# Redesigning an antibody against a helix-turn-helix regulator

The target was a helix-turn-helix transcriptional regulator from Paenibacillaceae: MKRELLRQLREASGNRPEIAPKLGISVIHLRKLENGDVNPSATLMFKMSKFFCRAPEELFPDVIDSIN

The starting antibody Fv, numbered sequentially along each chain, was: VH: EVQLVESGGGLVQPGGSLRLSCAASGFSVSSIAMHWVRQAPGKGLEWVAATSASSGWVTYADSVKGRFTISADTSKNTAYLQMNSLRAEDTAVYYCARGLTLTLPGFAYWGQGTLVTVSS VL: DIQMTQSPSSLSASVGDRVTITCRASQSILNLLAWYQQKPGKAPKLLIYSASSLQSGVPSRFSGSRSGTDFTLTISSLQPEDFATYYCQQSPRGYTFGQGTKVEIK

A model of the two together, with the target as the first chain:
Amino acid sequence: MKRELLRQLREASGNRPEIAPKLGISVIHLRKLENGDVNPSATLMFKMSKFFCRAPEELFPDVIDSIN
Amino acid sequence: EVQLVESGGGLVQPGGSLRLSCAASGFSVSSIAMHWVRQAPGKGLEWVAATSASSGWVTYADSVKGRFTISADTSKNTAYLQMNSLRAEDTAVYYCARGLTLTLPGFAYWGQGTLVTVSS
Amino acid sequence: DIQMTQSPSSLSASVGDRVTITCRASQSILNLLAWYQQKPGKAPKLLIYSASSLQSGVPSRFSGSRSGTDFTLTISSLQPEDFATYYCQQSPRGYTFGQGTKVEIK
């Protein structure tokens, strides 16, 4: 499932080549995260929450739903 | 029906402390981020803080960092704003708010507000 | 940080007038902008989310539009209950409100 809010917040901040280094990940990794193809590590999830100023469950609602 | 009710406002001297409560009903505070927004008399809206009870995530506006603490108690379905080291510029009506859904922009639900006056 | 420049700060209008309020973002926020109405002594009421989507229960005379970083709230025919203060809000990076536009009776 695509993570539309994450993609929108990332697009508002810049393109993937600009943003991925700031998150410490590759462009391909960021694209897969936005598309829901991979899950973030706990550390990356909170790093992205800080970067985008959003709760982890807002960025990754599918991850939180799967835990519950 | 979603409802938010703020309480705890009042008159306090500079340097003092106050805790605001936002009692929620019609949803669980653990299911969505909870926000505080304030409005000084005759002025515009200023976002203050947010928390997610499920993850423990918190964030603050620069103007209140180090002085205010946002929290939530899922057993009481209530969000809190602990305000310390209060200043005159913190005088405002404080609203709690939440979005329509977890991911849609905009605050669709607001409480009625509670007035905090910081004055000698 | 994203600056939101809302204009005008106030306007006077008559019932039936077409009213236009603008917000400009200092950088792209895509369509992640909301509009609120606030009457004295009341909490803000969400009118528009995602730049142009009408919140449930909001009359169709309200509309929102986006052109790049410029956002417009339009009231097609002002009604007596529309005299209020209007705020925009961006949400991609933090939560920043415009300074507000007071719509008054001419």
């Amino acid at each position: 499932m695509k993570r539309e809010l994450l993609r929108q917040l990332r697009e508002a901040s810049g393109n993937r080549p600009e943003i991925a280094p700031k998150l410490g990940i590759s462009v391909i990794h960021l694209r897969k995260l936005e598309n829901g193809d991979v899950n973030p590590s706990a550390t990356l999830m909170f790093k992205m929450s800080k970067f985008f100023c959003r709760a982890p469950e807002e960025l990754f609602p599918d991850v939180i739903d799967s835990i519950n | 029906e979603v409802q938010l009710v703020e309480s705890g406002g009042g008159l306090v001297q500079p340097g003092g402390s106050l805790r605001l409560s936002c009692a929620a009903s019609g949803f669980s505070v653990s299911s969505i981020a909870m926000h505080w927004v304030r409005q000084a008399p005759g002025k515009g809206l200023e976002w203050v803080a947010a928390t997610s009870a499920s993850s423990g995530w918190v964030t603050y506006a620069d103007s209140v960092k180090g002085r205010f603490t946002i929290s939530a108690d899922t057993s009481k379905n209530t969000a809190y704003l602990q305000m310390n080291s209060l200043r005159a510029e913190d005088t405002a009506v404080y609203y709690c708010a939440r979005g329509l859904t977890l991911t849609l922009p905009g605050f669709a639900y607001w409480g009625q507000g509670t007035l905090v006056t910081v004055s000698s | 940080d994203i600056q939101m420049t809302q204009s005008p700060s106030s306007l006077s209008a008559s019932v039936g007038d077409r009213v236009t309020i603008t917000c400009r973002a200092s950088q792209s926020i895509l369509n992640l902008l909301a509009w609120y109405q606030q009457k004295p002594g009341k909490a803000p009421k969400l009118l528009i989310y995602s730049a142009s989507s009408l919140q449930s229960g909001v009359p169709s005379r309200f509309s929102g539009s986006r052109s790049g970083t410029d956002f417009t709230l339009t009231i097609s025919s002002l009604q007596p209950e529309d005299f209020a203060t209007y705020y925009c809000q961006q949400s991609p990076r933090g939560y920043t409100f415009g300074q507000g536009t007071k719509v008054e009776i001419k």

All structures and binding effects here were computed, and would need testing in the lab.

1. The substitution heavy S52Y made a better predicted binder. In CDR-H2, the serine had hydrogen-bonded to target E57, whereas the tyrosine lay against target A55, E57 and E58. Nearby, heavy S55 gained a backbone hydrogen bond to target E57 and heavy W57 bonded to the backbone of target R54, although heavy T59 lost contact with target C53. The ring's broader coverage probably outweighed the lost serine bond, and this design became the parent.

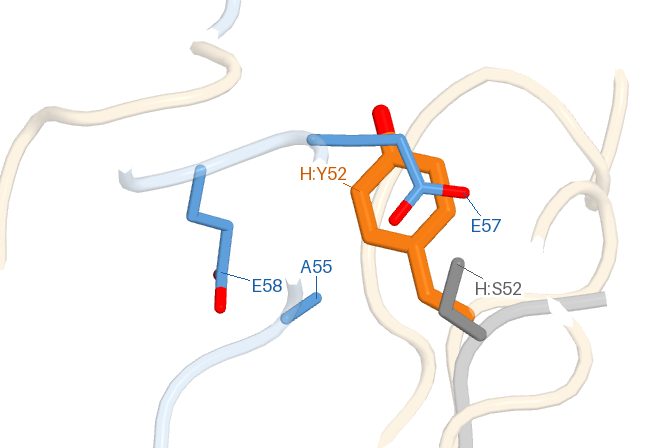
Heavy S52Y beside target A55, E57 and E58, with the old side chain in gray, the new one in orange and target residues in blue. Each close-up shows one of several predicted models, with close polar atoms joined by dashes; some don't hold up in repeat predictions, and the text doesn't count them.

2. Heavy S54Q, in the same loop, gave a poorer predicted binder and was dropped. The serine had formed a hydrogen bond with target E57, while the glutamine only grazed target E57, I64 and N68. Glutamine can donate hydrogen bonds too, but its extra length apparently put the donor in a less useful place.

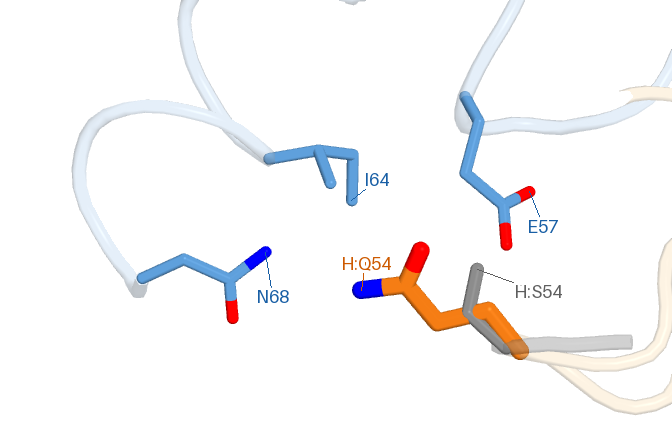
Heavy S54Q with target E57, I64 and N68.

3. With light Y95N, the antibody was a far poorer predicted binder. The parent's CDR-L3 tyrosine both rested against target R54 and hydrogen-bonded to it. The variant could not be placed reliably on the target, so its contacts were unknown. Aromatic rings pair well with arginine's flat, charged end, and asparagine may have offered too little surface.

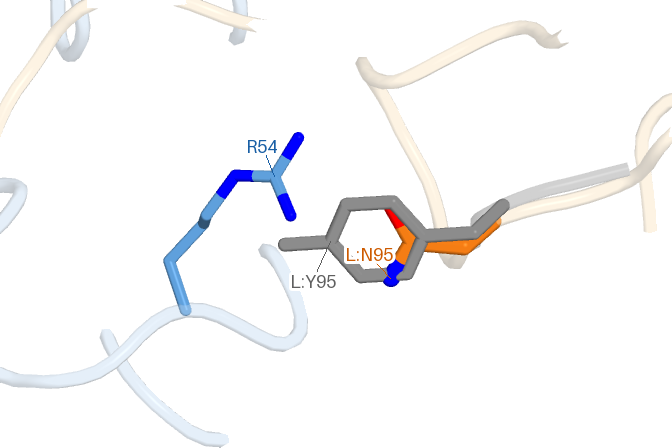
Light Y95N with target R54.

4. Light Y95R was also a much poorer predicted binder than the parent, so the tyrosine stayed. Again, no dependable model of the complex emerged. The substitution removed the ring and would have set a positive charge beside target R54, itself positive. Repulsion may have contributed, but the neutral asparagine had fared badly too, which pointed to the missing ring as a shared cause.

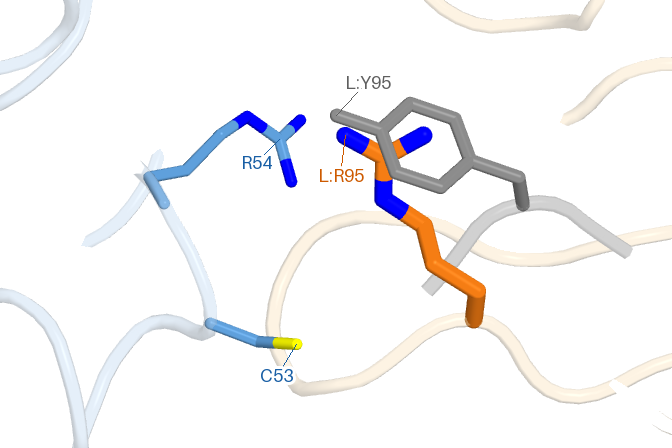
Light Y95R with target C53 and R54.

5. This round tried light R93Y and produced a poorer predicted binder, which was set aside. In the parent, this CDR-L3 arginine hydrogen-bonded to the backbone of target A12, having reached that of target F51 in the starting design. A long, flexible donor may find backbone oxygens more easily than a stiff ring does, but the variant's placement was too uncertain to confirm that.

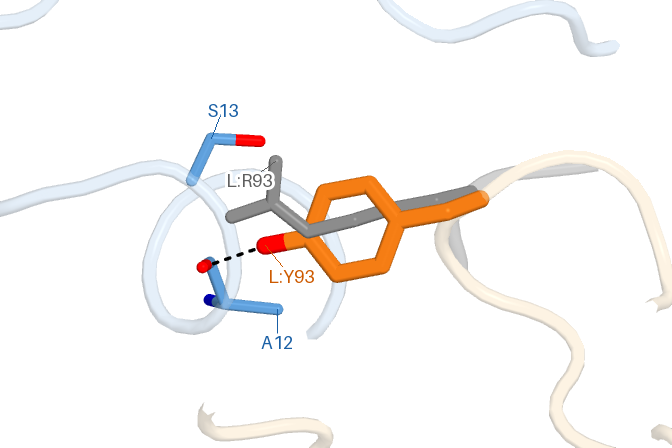
Light R93Y with target A12 and S13.

6. Light L30A yielded a far better predicted binder and was carried forward. The CDR-L1 leucine had touched target Q8, E11 and A12, and the alanine kept only Q8 and A12. Around it, however, light S28 met target A12, light N31 made a backbone hydrogen bond to target Q8, and light L32 reached target L5. Trimming the side chain seemed to let the whole loop settle against the target helix. That apparently made up for losses elsewhere, as heavy S55 and W57 left target P56 and heavy W57 gave up its bond to target R54.

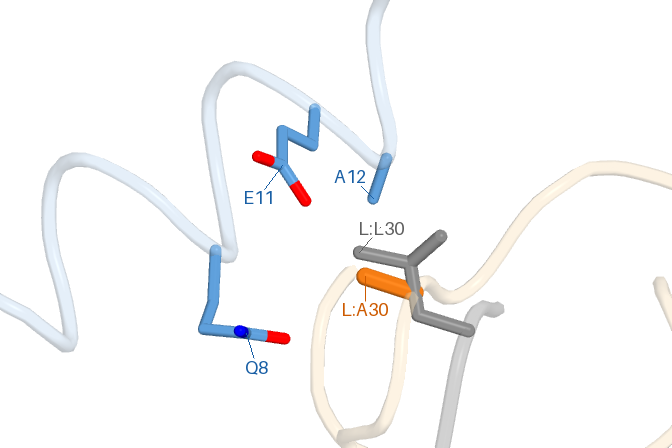
Light L30A with target Q8, E11 and A12.

7. Predicted binding was essentially unchanged by light S28T, and the parent kept its serine. Either residue sat against target A12, so threonine's extra methyl group appeared to be tolerated in this part of CDR-L1 without adding anything useful.

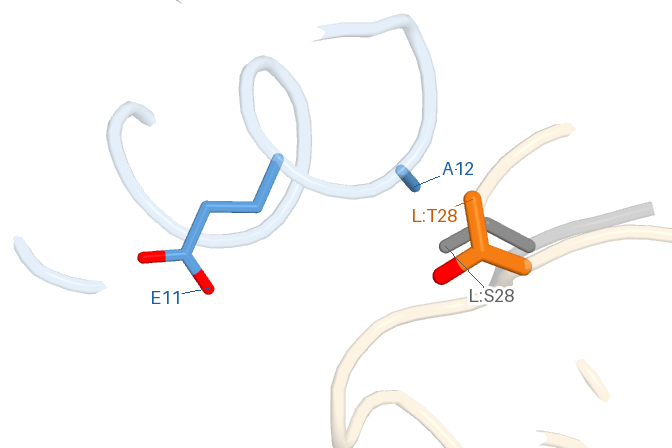
Light S28T with target E11 and A12.

8. A far poorer predicted binder came from light L32F, which was discarded. The CDR-L1 leucine had nestled against target L5, Q8 and L9. Phenylalanine kept these and added target A12, while heavy W57 picked up target P56 and light Y95 target C53. Yet light S28 lost target A12, light A30 lost target Q8, and heavy L102 lost target P61. The larger ring may have crowded its neighbors off the surface, even as it touched more of the target itself.

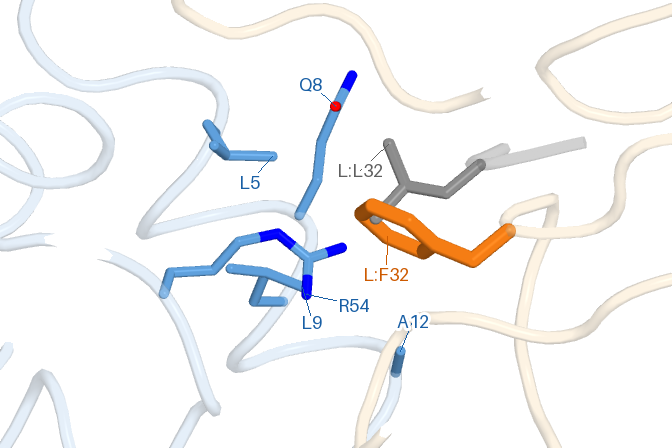
Light L32F with target L5, Q8, L9, A12 and R54.

9. Light L32W and light S91K, made together, gave a much poorer predicted binder, and neither was kept. In the parent, light L32 covered target L5, Q8 and L9, and light S91 made a backbone hydrogen bond to target R54. The variant had no trustworthy bound structure. Tryptophan's bulk and lysine's charge near target R54 were both plausible problems, but this round could not separate them.

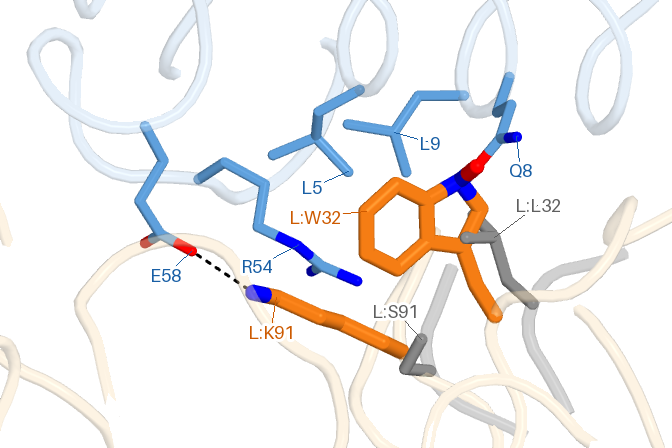
Light L32W and light S91K with target L5, Q8, L9, R54 and E58.

10. Heavy S54I left the antibody a poorer predicted binder, so the serine remained. Isoleucine's side chain could not replace the hydrogen bond to target E57 and merely brushed that residue. Heavy S55 also lost its backbone bond to target E57, while heavy Y52 came away from target E58 and heavy L102 from target P61. Together with the glutamine result, this suggested that the site preferred a short hydrogen-bond donor.

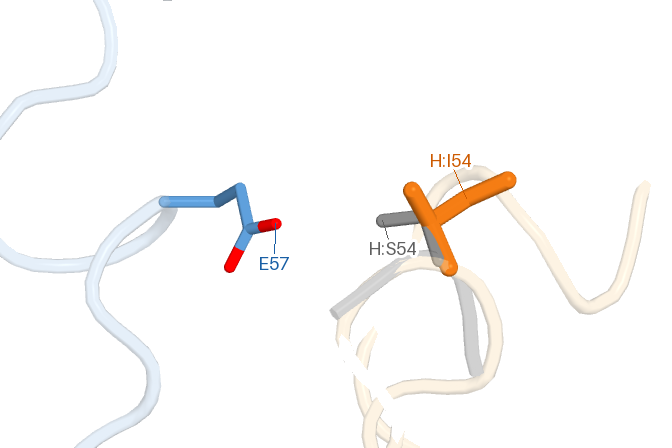
Heavy S54I with target E57.

11. Pairing heavy L102P with light P92V produced a better predicted binder, which became the parent. In CDR-H3, the leucine had leaned on target E58 and P61, while proline only skimmed E58. In CDR-L3, valine kept the old proline's contact with target A12 and extended to target L9. Heavy S55 regained target P56, but heavy T103 lost target L5 and light A30 lost target A12. The valine's added hydrophobic contact may have helped, as might altered loop shapes, but neither substitution was tested alone.

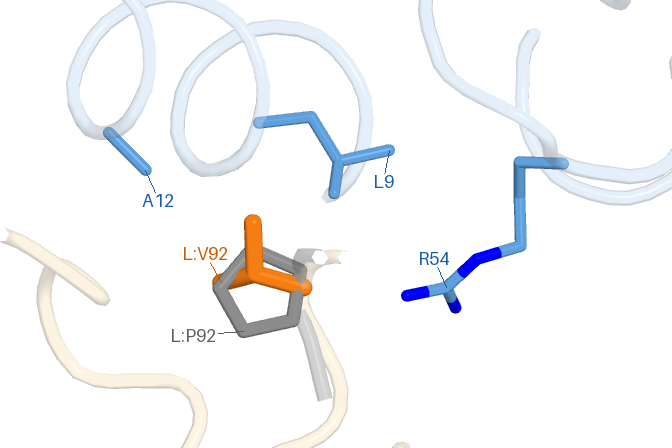
Light P92V with target L9, A12 and R54.

12. The combination of heavy Y52K and heavy T103L was a far poorer predicted binder and was dropped. Lysine kept the tyrosine's contacts with target A55 and E57 and formed a salt bridge to E57, but lost target E58. In CDR-H3, threonine had touched target E58 and P61, whereas leucine touched only P61. Heavy S55, light V92 and light Y95 also lost their packing against target P56, L9 and R54, respectively. The new charge pair apparently could not offset this wider loosening, which either substitution might have caused.

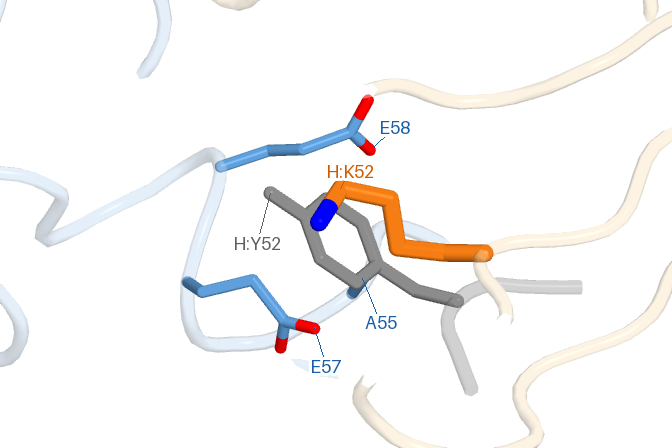
Heavy Y52K with target A55, E57 and E58.

13. Heavy W57F made neither a better nor a poorer predicted binder, and the tryptophan was retained. Both rings lay along target C53, R54 and A55, and heavy T103 regained target L5 in the variant. The smaller aromatic seemed sufficient for CDR-H2 to cover this target loop.

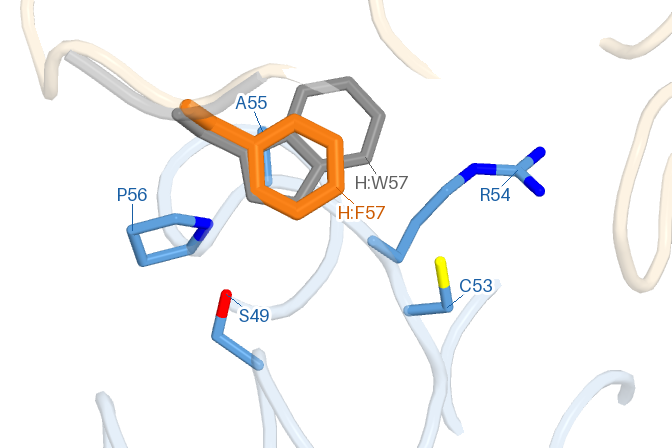
Heavy W57F with target S49, C53, R54, A55 and P56.

14. After light Y95W, predicted binding was about level with the parent's, so the parent stood. By this stage the tyrosine rested on target R54 without its earlier hydrogen bond, and tryptophan did the same. Set beside the asparagine and arginine results on an earlier parent, this suggested that an aromatic face mattered more than the hydroxyl group.

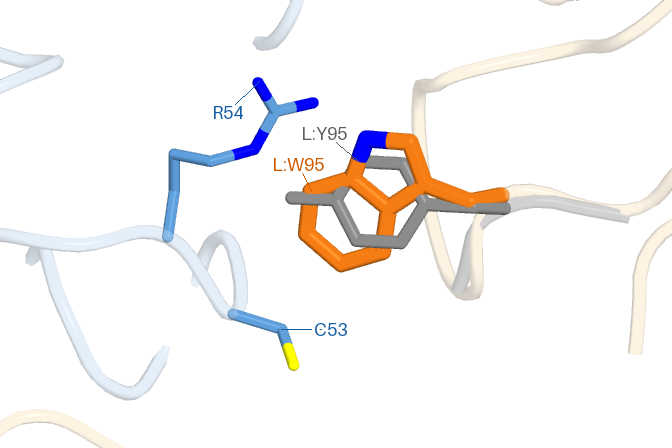
Light Y95W with target C53 and R54.

15. Introducing heavy W57E with light V92W resulted in a much poorer predicted binder, which was rejected. The parent's heavy W57 had covered target C53, R54 and A55, and its light V92 had fitted against target L9 and A12. The variant's binding position could not be modelled with confidence. Exchanging a ring for a charge at one site, adding bulk at the other, or both could have been responsible.

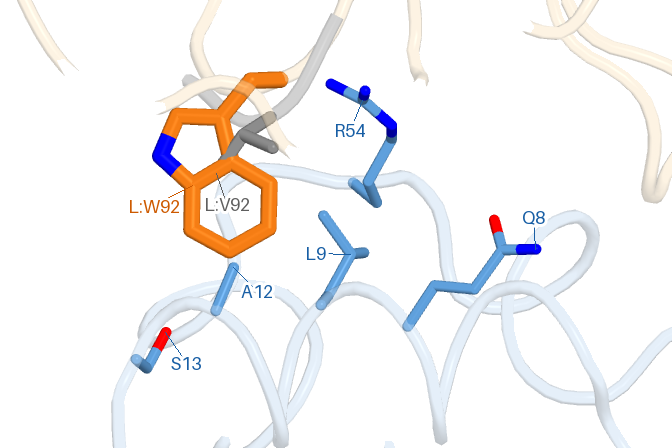
Light V92W with target Q8, L9, A12, S13 and R54.

16. Heavy W57S plus light S91Y was a far poorer predicted binder, leaving the parent in place. Serine held on to target A55 but lost the tryptophan's contacts with target C53 and R54, and heavy S55 slipped off target P56. Light Y91 preserved the backbone hydrogen bond to target R54. The lost aromatic coverage was a plausible cause, although a cost from the bulkier tyrosine could not be excluded.

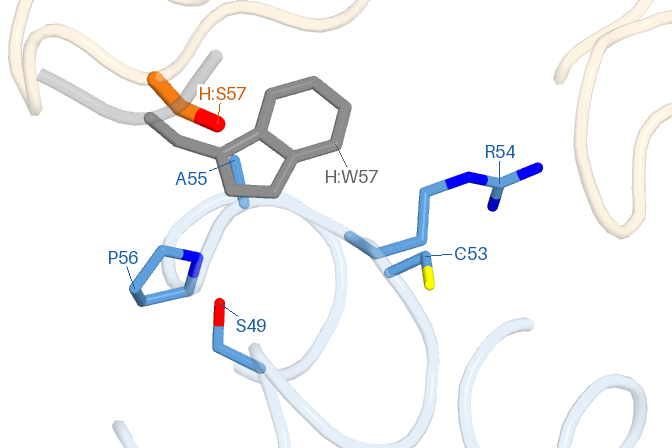
Heavy W57S with target S49, C53, R54, A55 and P56.

The best design overall carried heavy S52Y and L102P with light L30A and P92V. It was a far better predicted binder than the starting antibody, with a confidently modelled interface: VH: EVQLVESGGGLVQPGGSLRLSCAASGFSVSSIAMHWVRQAPGKGLEWVAATYASSGWVTYADSVKGRFTISADTSKNTAYLQMNSLRAEDTAVYYCARGLTPTLPGFAYWGQGTLVTVSS VL: DIQMTQSPSSLSASVGDRVTITCRASQSIANLLAWYQQKPGKAPKLLIYSASSLQSGVPSRFSGSRSGTDFTLTISSLQPEDFATYYCQQSVRGYTFGQGTKVEIK

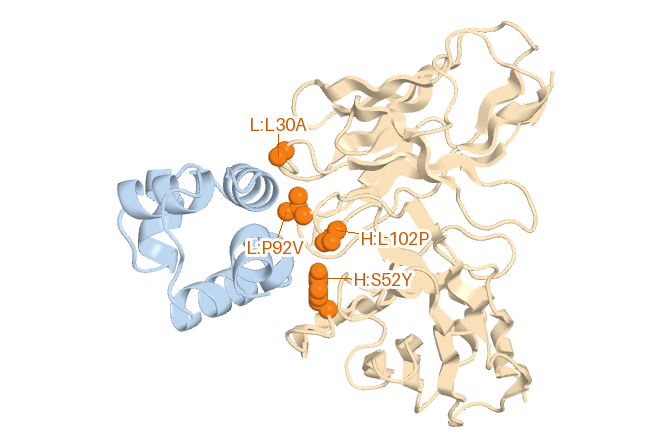
The final complex, with the target in pale blue, the antibody in pale orange and side chains that differ from the start as orange spheres.

On the heavy chain, the predictions favored aromatic rings and short polar side chains spread across target C53 to P61. That meant tyrosine at heavy 52 over target A55, E57 and E58, and tryptophan or phenylalanine at heavy 57 along target C53 to A55. Serines at heavy 54 and 55 supplied hydrogen bonds to target E57, while heavy T103 rested on target E58 and P61.

On the light chain, they favored compact side chains against the target helix spanning L5 to A12: alanine at light 30, leucine at light 32, serine or threonine at light 28, and valine at light 92, which was introduced together with heavy L102P. Target R54 was best served by tyrosine or tryptophan at light 95, alongside the backbone bond from light S91, and light R93 provided a donor to the target backbone.

The predictions argued against larger residues at heavy 54 or light 32, tyrosine at light 93, and losing the ring at light 95. Paired substitutions suggested, less certainly, keeping the rings at heavy 52 and 57 and avoiding bulk at light 91 and 92.